# Side-chain replacements in a minibinder against FliT

The target was the flagellar protein FliT from Stenotrophomonas.

Target sequence: MSLADNDTLALLHSQLEALRVALEEHDDALAAQIMHSHDRHLRQYIEQLDSRANIDGLRSLLSLQHSLSKDMLQRRDLASARLRAQRQSRQAASAYQHAQER

Starting minibinder: MMSKEEKRKERERLKEELRRLAKKYQKAIKKLEKKAKKSSSSSSSDDEEEINEIIVEIYKSSAKLAEFAFKLMLEEIE

In silico complex, binder last:
């Protein structure tokens, strides 16, 4: 295992953690920039791999990607539930106002 | 400073870029699967096949990340 391989894997992990933060901060431009940088470095790393590749490192990277995807899905579900509750509150307020007019 | 419409246009541009990135990963997956077929006819290494399978899964996961990133941007619009 070479030091260059470890440095590249550490960079790829760091990019995924930075993506998580950028999405949490709702920084769309930064998130897109990180995705493009991650793609470039990931492709370069994969193209340099041979039969002695660090399998454990690759599995760790995949696990981090899955963790991030799970967090994104959970955040989407929470945002959707919050929007539904806000719409229900506006509908209840409108119904109350309508009942007063009667 | 950017107007509400300029921010919306920039967000749409970013979403399209991420969609194109996801398609790029799908093409890379097809190329790797094609190469694996050719290599398996001449190779018997279990480690080499495991590496190729993990790489395919990484690209599939990367495509999902690109899709989820732009979907989260949609959730913010409302």
């Amino acid at each position: 295992m070479s030091l260059a391989d470890n440095d590249t894997l550490a960079l790829l992990h760091s990019q995924l953690e930075a993506l998580r933060v950028a999405l949490e901060e709702h920084d769309d431009a930064l998130a897109a920039q990180i995705m493009h940088s991650h793609d470039r470095h990931l492709r370069q790393y994969i193209e340099q791999l041979d039969s002695r590749a660090n399998i454990d490192g690759l599995r760790s990277l995949l696990s981090l990607q899955h963790s991030l995807s799970k967090d994104m899905l959970q955040r989407r579900d929470l945002a959707s539930a919050r929007l539904r509750a806000q719409r229900q509150s506006r509908q209840a307020a409108s119904a109350y106002q309508h009942a007063q007019e009667r | 400073m950017m107007s509400k419409e300029e921010k919306r246009k920039e967000r749409e541009r970013l979403k399209e870029e991420l969609r194109r990135l996801a398609k790029k990963y799908q093409k890379a997956i097809k190329k790797l699967e094609k190469k694996a077929k050719k290599s398996s006819s001449s190779s018997s290494s279990d480690d080499e096949e495991e590496i190729n399978e993990i790489i395919v899964e990484i690209y599939k996961s990367s495509a999902k990340l690109a899709e989820f990133a732009f979907k989260l941007m949609l959730e913010e619009i409302e």

All structures and outcomes here were inferred from computer predictions, and none was measured.

## Mutant 1: Y25A, L65A, K71P

On the binder's first helix, Y25 hydrogen-bonded to target D39 and lay against R43. On the second, L65 nestled among target M35, Q65, L68, S69 and M72, while K71 sat near the like-charged target R76.

With two alanines and a proline in these places, the mutant ranked far worse, and the model could not place it reliably. Lost packing, a lost hydrogen bond or proline's disruption of the helix could each have been responsible.

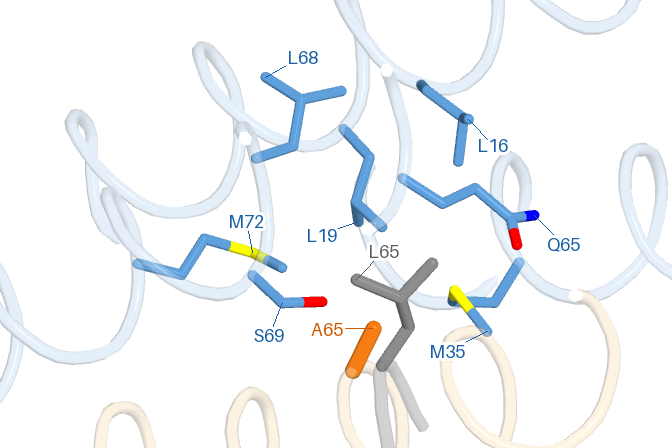
L65A near target M35, Q65, L68 and M72, with the old side chain gray, the new one orange and target residues blue. Only one of the repeated predictions is pictured each time, with dashes for its possible hydrogen bonds; the text follows the consensus of the predictions, so the two can differ.

## Mutant 2: I54N

Binder I54, on the second helix, rested against target L58 and R59. This replacement alone sent computed binding sharply down and left the pose uncertain. Asparagine is similar in size but polar, so the site probably needed a hydrophobic side chain.

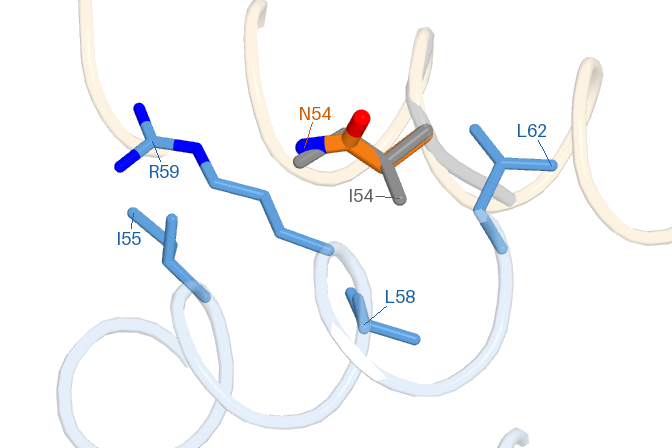
I54N beside target I55, L58, R59 and L62.

## Mutant 3: I54W, S62Y, L65W, E76R

Binder I54 and L65 made the hydrophobic contacts already described, S62 hydrogen-bonded to target Q65, and E76 had no stable partner.

The combination was far less likely to bind, by the model, and no dependable complex emerged. Three large aromatics may have crowded the contact face, though no single replacement could be blamed.

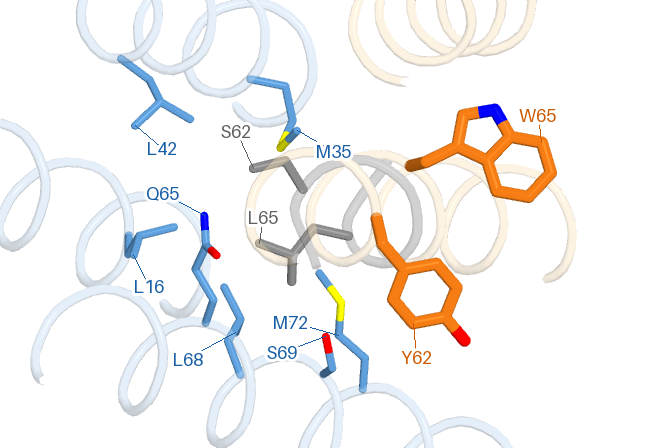
L65W and S62Y laid onto the earlier pose, near target M35, L42, Q65 and M72.

## Mutant 4: Y25F, L65E, L72V, E75A

These replacements removed the hydroxyl from binder Y25, the partner of target D39, and put a charge in L65's largely nonpolar site. They also shortened binder L72, which touched target L23, M72 and R76, and binder E75, which leaned on R76.

The mutant ranked far below the current lead, with its placement unresolved. Burying glutamate at position 65 was a plausible cost, but it was not tested alone.

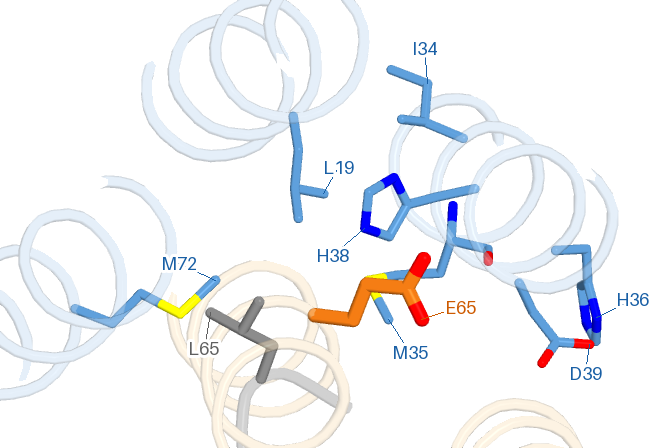
L65E laid onto the earlier pose, near target L19, M35, D39 and M72.

## Mutant 5: E50D, I51W, Y59W, E76Y

Binder E50 formed a salt bridge with target R59 and touched I55. Binder I51 met target S51, A53 and I55, Y59 covered target L42 and I46, and E76 lacked a consistent contact.

Together the replacements were expected to reduce affinity greatly, and the model found no convincing arrangement. Aspartate may have been too short for the salt bridge, or the tryptophans too bulky.

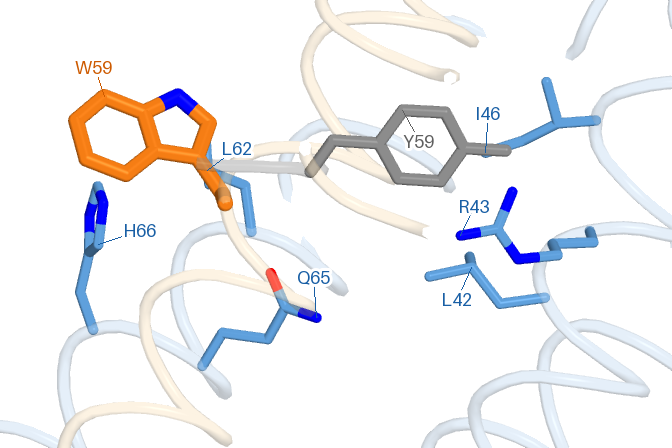
Y59W laid onto the earlier pose, near target L42, R43, I46 and L62.

## Mutant 6: E75A

Binder E75, near the end of the second helix, lay against target R76. Trimming it left the ranking about the same, and the starting design remained the current lead. Alanine only grazed target R76 and A79, so the original contact apparently contributed little. By itself, this replacement seemed unlikely to explain mutant 4.

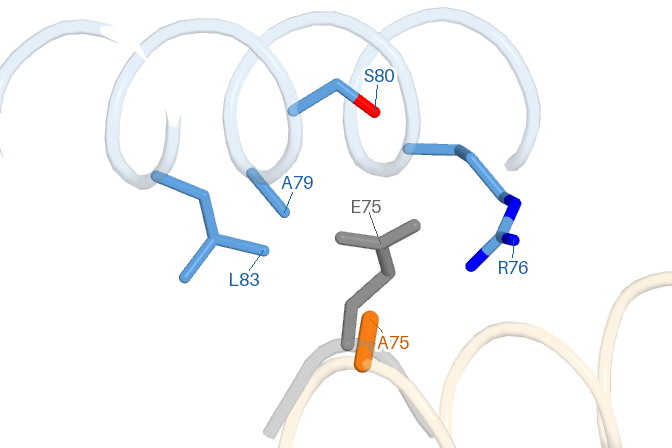
E75A near target R76, A79, S80 and L83.

## Mutant 7: L14Y, Y25R, L65Y, M73K

Binder L14 touched target A29 and A32, Y25 bonded to target D39, L65 sat by target M35 and M72, and M73 met target D28.

Computed binding went down, and the binder adopted a different pose. Its R25 formed a salt bridge with target D39 but approached the positive R43, and Y14 made no lasting contact. Binder Y65 now met target R43, while K73 reached target I46 and L49, bonding to the latter's backbone. These new contacts apparently did not compensate for the original fit.

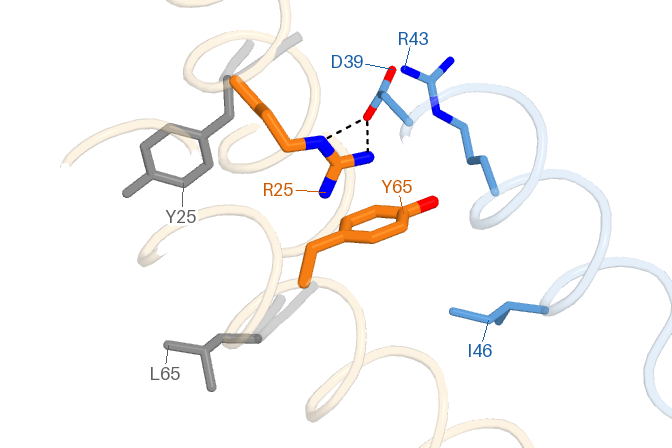
L65Y and Y25R near target D39, R43 and I46, with the old binder laid onto the new pose.

## Mutant 8: S62H

Binder S62, midway along the second helix, hydrogen-bonded to target Q65. Histidine there was expected to hurt badly, and the binder's position became uncertain. Although histidine can also form hydrogen bonds, its rigid ring probably did not fit where the small serine had.

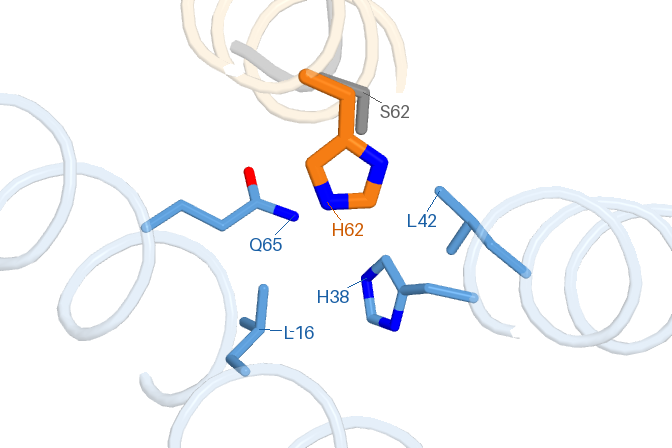
S62H among target L16, H38, L42 and Q65.

## Mutant 9: E10K, K24H, D47R

On the first helix, E10 had no regular partner, while K24 formed a salt bridge with target D39 and a backbone hydrogen bond with R43, whose positive charge was close by. Early in the second helix, D47 just brushed target I55.

This mutant ranked better and became the current lead. Binder K10 formed a salt bridge with target D28, and H24 hydrogen-bonded to D39 without the like-charge pairing. Binder R47 lay along target I55 and bonded to the loop backbone at S51 and A53, while binder Y59 gained contact with target R43. Better charge matching and arginine's reach were both plausible reasons, but could not be separated.

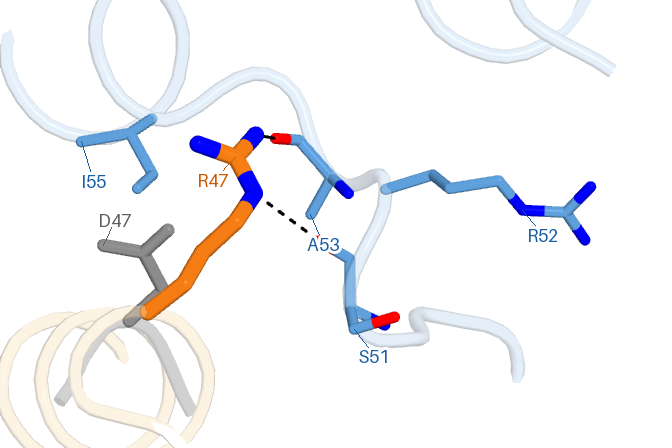
D47R beside target S51, R52, A53 and I55.

## Mutant 10: E76Q

In the current lead, binder E76 touched and hydrogen-bonded to target H26, close to the negative D28. Computed binding hardly moved with glutamine, and the replacement was not kept. The amide preserved the H26 contacts while removing the charge, suggesting that repulsion from D28 had cost little.

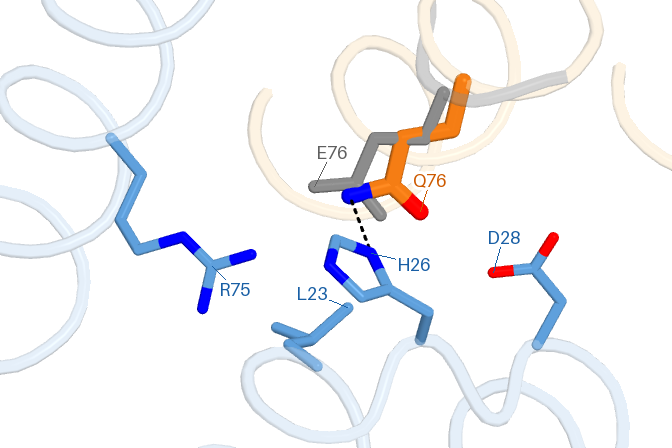
E76Q near target L23, H26, D28 and R75.

## Mutant 11: E57W, I58L, M73F, E76N

Binder E57 touched target L62, and I58 fitted among target L42, L58 and L62. Farther along, binder M73 met target L23, D28 and A31, and E76 bonded to target H26.

The set was expected to reduce affinity substantially. Binder W57 still touched target L62, but L58 shifted from target L42 and L58 toward L61. Binder F73 traded target L23 for A32, N76 bonded to target D28 instead of H26, and binder L21 lost target M35. The hydrophobic surfaces may have meshed less well, since side-chain shape matters as much as polarity.

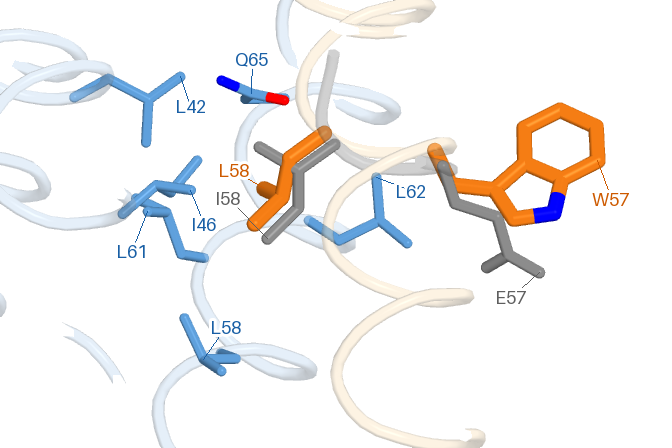
I58L and E57W near target L42, L58, L61 and L62.

## Mutant 12: L72E

Binder L72, late in the second helix, rested on target M72 and R76. With glutamate there, the design was more likely to bind, by the model, and it took over as the current lead.

Binder E72 lay against target R75 and formed a salt bridge with it. As this was the only replacement, the gain could be assigned to it. Beside the target's arginines, a complementary charge was probably worth more than leucine's packing.

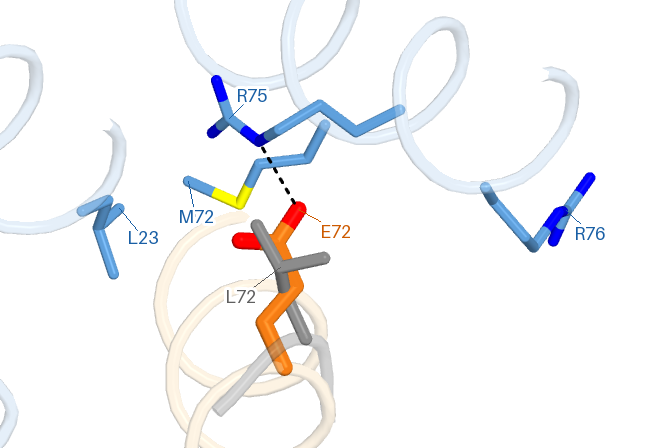
L72E near target L23, M72, R75 and R76.

## Mutant 13: L14F, I51L, M73L

Binder L14 no longer had a steady contact in the current lead. I51 touched target S51, A53 and I55, and M73 touched target L23, D28 and A31.

The mutant ranked worse. Binder F14 reached target D28, L51 lost target S51, and L73 kept methionine's partners, while binder I55 lost target L49. These modest shifts did not clearly explain the decline.

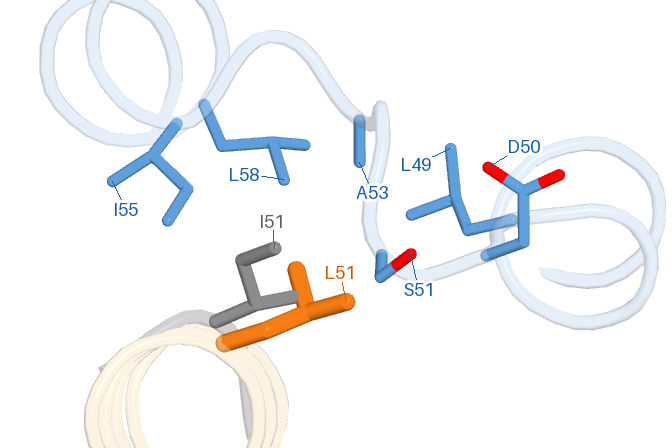
I51L near target L49, S51, A53 and I55.

## Mutant 14: F68L

Binder F68 lay across target S69, M72 and L73. Leucine made no appreciable difference to the ranking, so the current lead was retained. It touched the same residues, suggesting that this site did not require an aromatic ring.

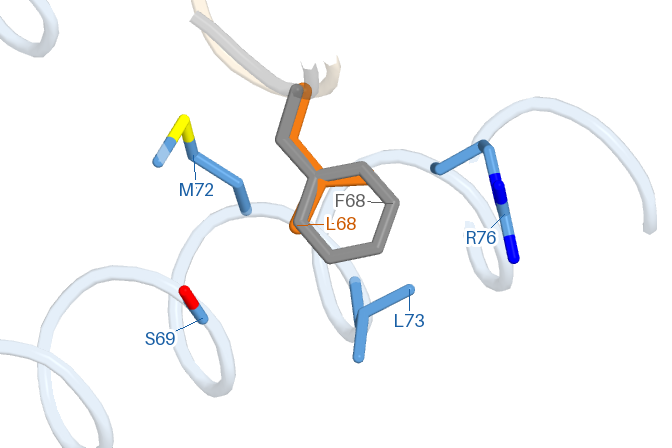
F68L beside target S69, M72, L73 and R76.

## Mutant 15: I58F, E72Q, M73Y

Binder I58 sat among target L42, L58 and L62, E72 paired with target R75, and M73 met target L23, D28 and A31.

Computed binding fell steeply, with no trustworthy pose. Glutamine could not keep the salt bridge, and either aromatic might have been too large. The outcome did not distinguish these causes.

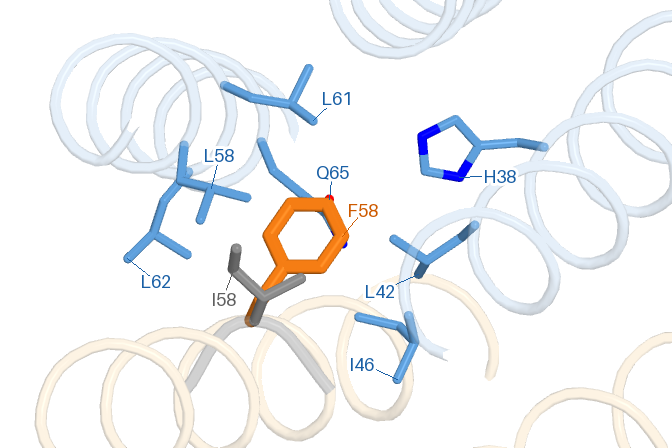
I58F among target L42, L58, L61 and L62.

## Mutant 16: S62K, A66F, A69M, F70Y

Binder S62 bonded to target Q65, and A66 lightly touched target M35. Binder A69 met target L23 and M72, and F70 covered target A32 and M35.

These replacements were expected to hurt. Binder K62 traded Q65 for a salt bridge with target D39 and contact with H38 and L42. Binder F66 met target M35 and M69 reached target L23, A31 and M35, but Y70 only skimmed target A32.

Elsewhere, binder E50 and I58 gained contacts with target R59 and Q65, respectively. However, the K10 salt bridge disappeared, as did packing by binder L21 on target D39 and S61 on target Q65. The added bulk may have shifted the helices.

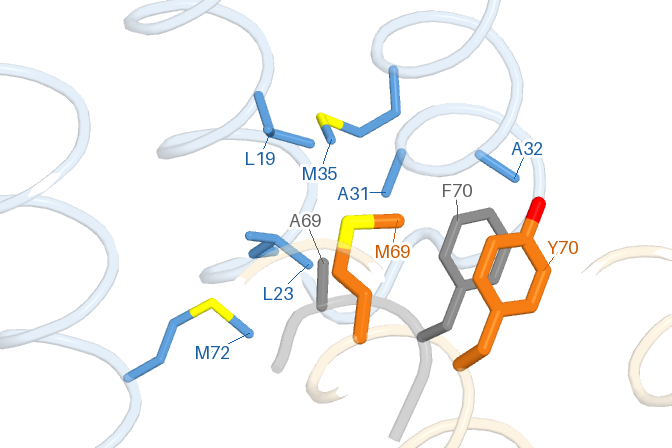
A69M and F70Y near target L23, A31, A32 and M35.

## Mutant 17: S43G, I51L, L65I, F68L

Binder S43, in the loop between helices, had no stable target contact. I51 met target S51, A53 and I55, L65 now touched target L68 and M72, and F68 spanned target S69, M72 and L73.

The combination was expected to enhance affinity and became the current lead. Binder G43 still had no partner, L51 lost target S51, and L68 kept phenylalanine's contacts. Binder I65 added target Q65, which also formed a hydrogen bond involving the backbone with binder I58. Binder L21 gained target H36, A69 exchanged target M72 for M35, and I55 lost target L49.

Isoleucine at 65 may have refined the fit, but no mutant isolated it. F68L alone had been neutral, and I51L had appeared in a worse-ranked mutant.

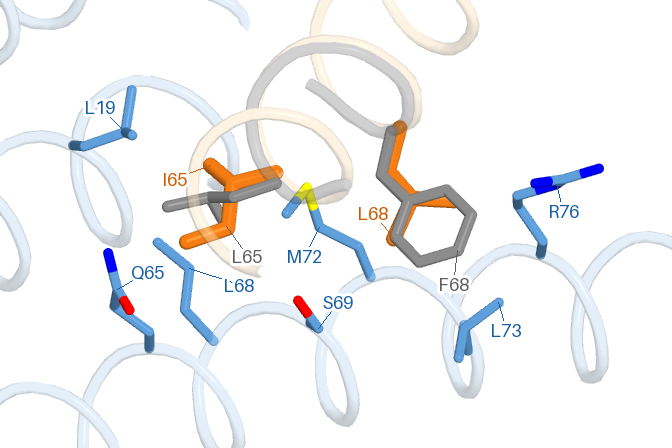
L65I and F68L near target Q65, L68, S69, M72 and L73.

## The overall best design

Mutant 17 ranked far better than the start and had a confidently predicted interface. It carried E10K, K24H, S43G, D47R, I51L, L65I, F68L and L72E.

Final sequence: MMSKEEKRKKRERLKEELRRLAKHYQKAIKKLEKKAKKSSSSGSSDREEELNEIIVEIYKSSAKIAELAFKEMLEEIE

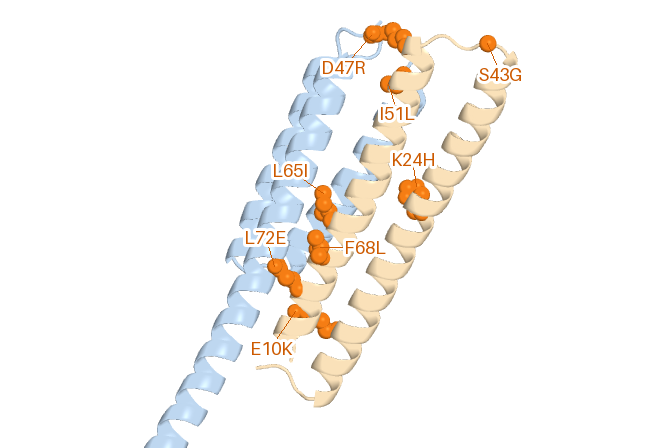
The final complex, with the target pale blue, the binder pale orange and side chains that differ from the start as orange spheres.

## What the predictions favored against FliT

The predictions favored aliphatic side chains along the binder's second helix. I54 and I58 covered the target patch of L42, L58 and L62, with binder Y59 beside them on L42 and I46. Binder I65 and L68 met the area around target M72, and A69 and F70 met target M35. Position 62 suited a small serine bonded to target Q65.

Around this core, the model preferred complementary polar groups. Binder E72 opposite target R75 had the clearest support. K10 facing target D28, H24 facing D39 and R47 reaching the target's loop were favored as a group. Binder Y25 and E50 kept their pairings with target D39 and R59. Positions 75 and 76 tolerated alanine and glutamine, respectively.

The clearest replacements to avoid were asparagine at 54 and histidine at 62. Mutants with aromatics at 54, 58, 62, 65 or 73, or with alanine or glutamate at 65, also ranked lower, although each carried other replacements too.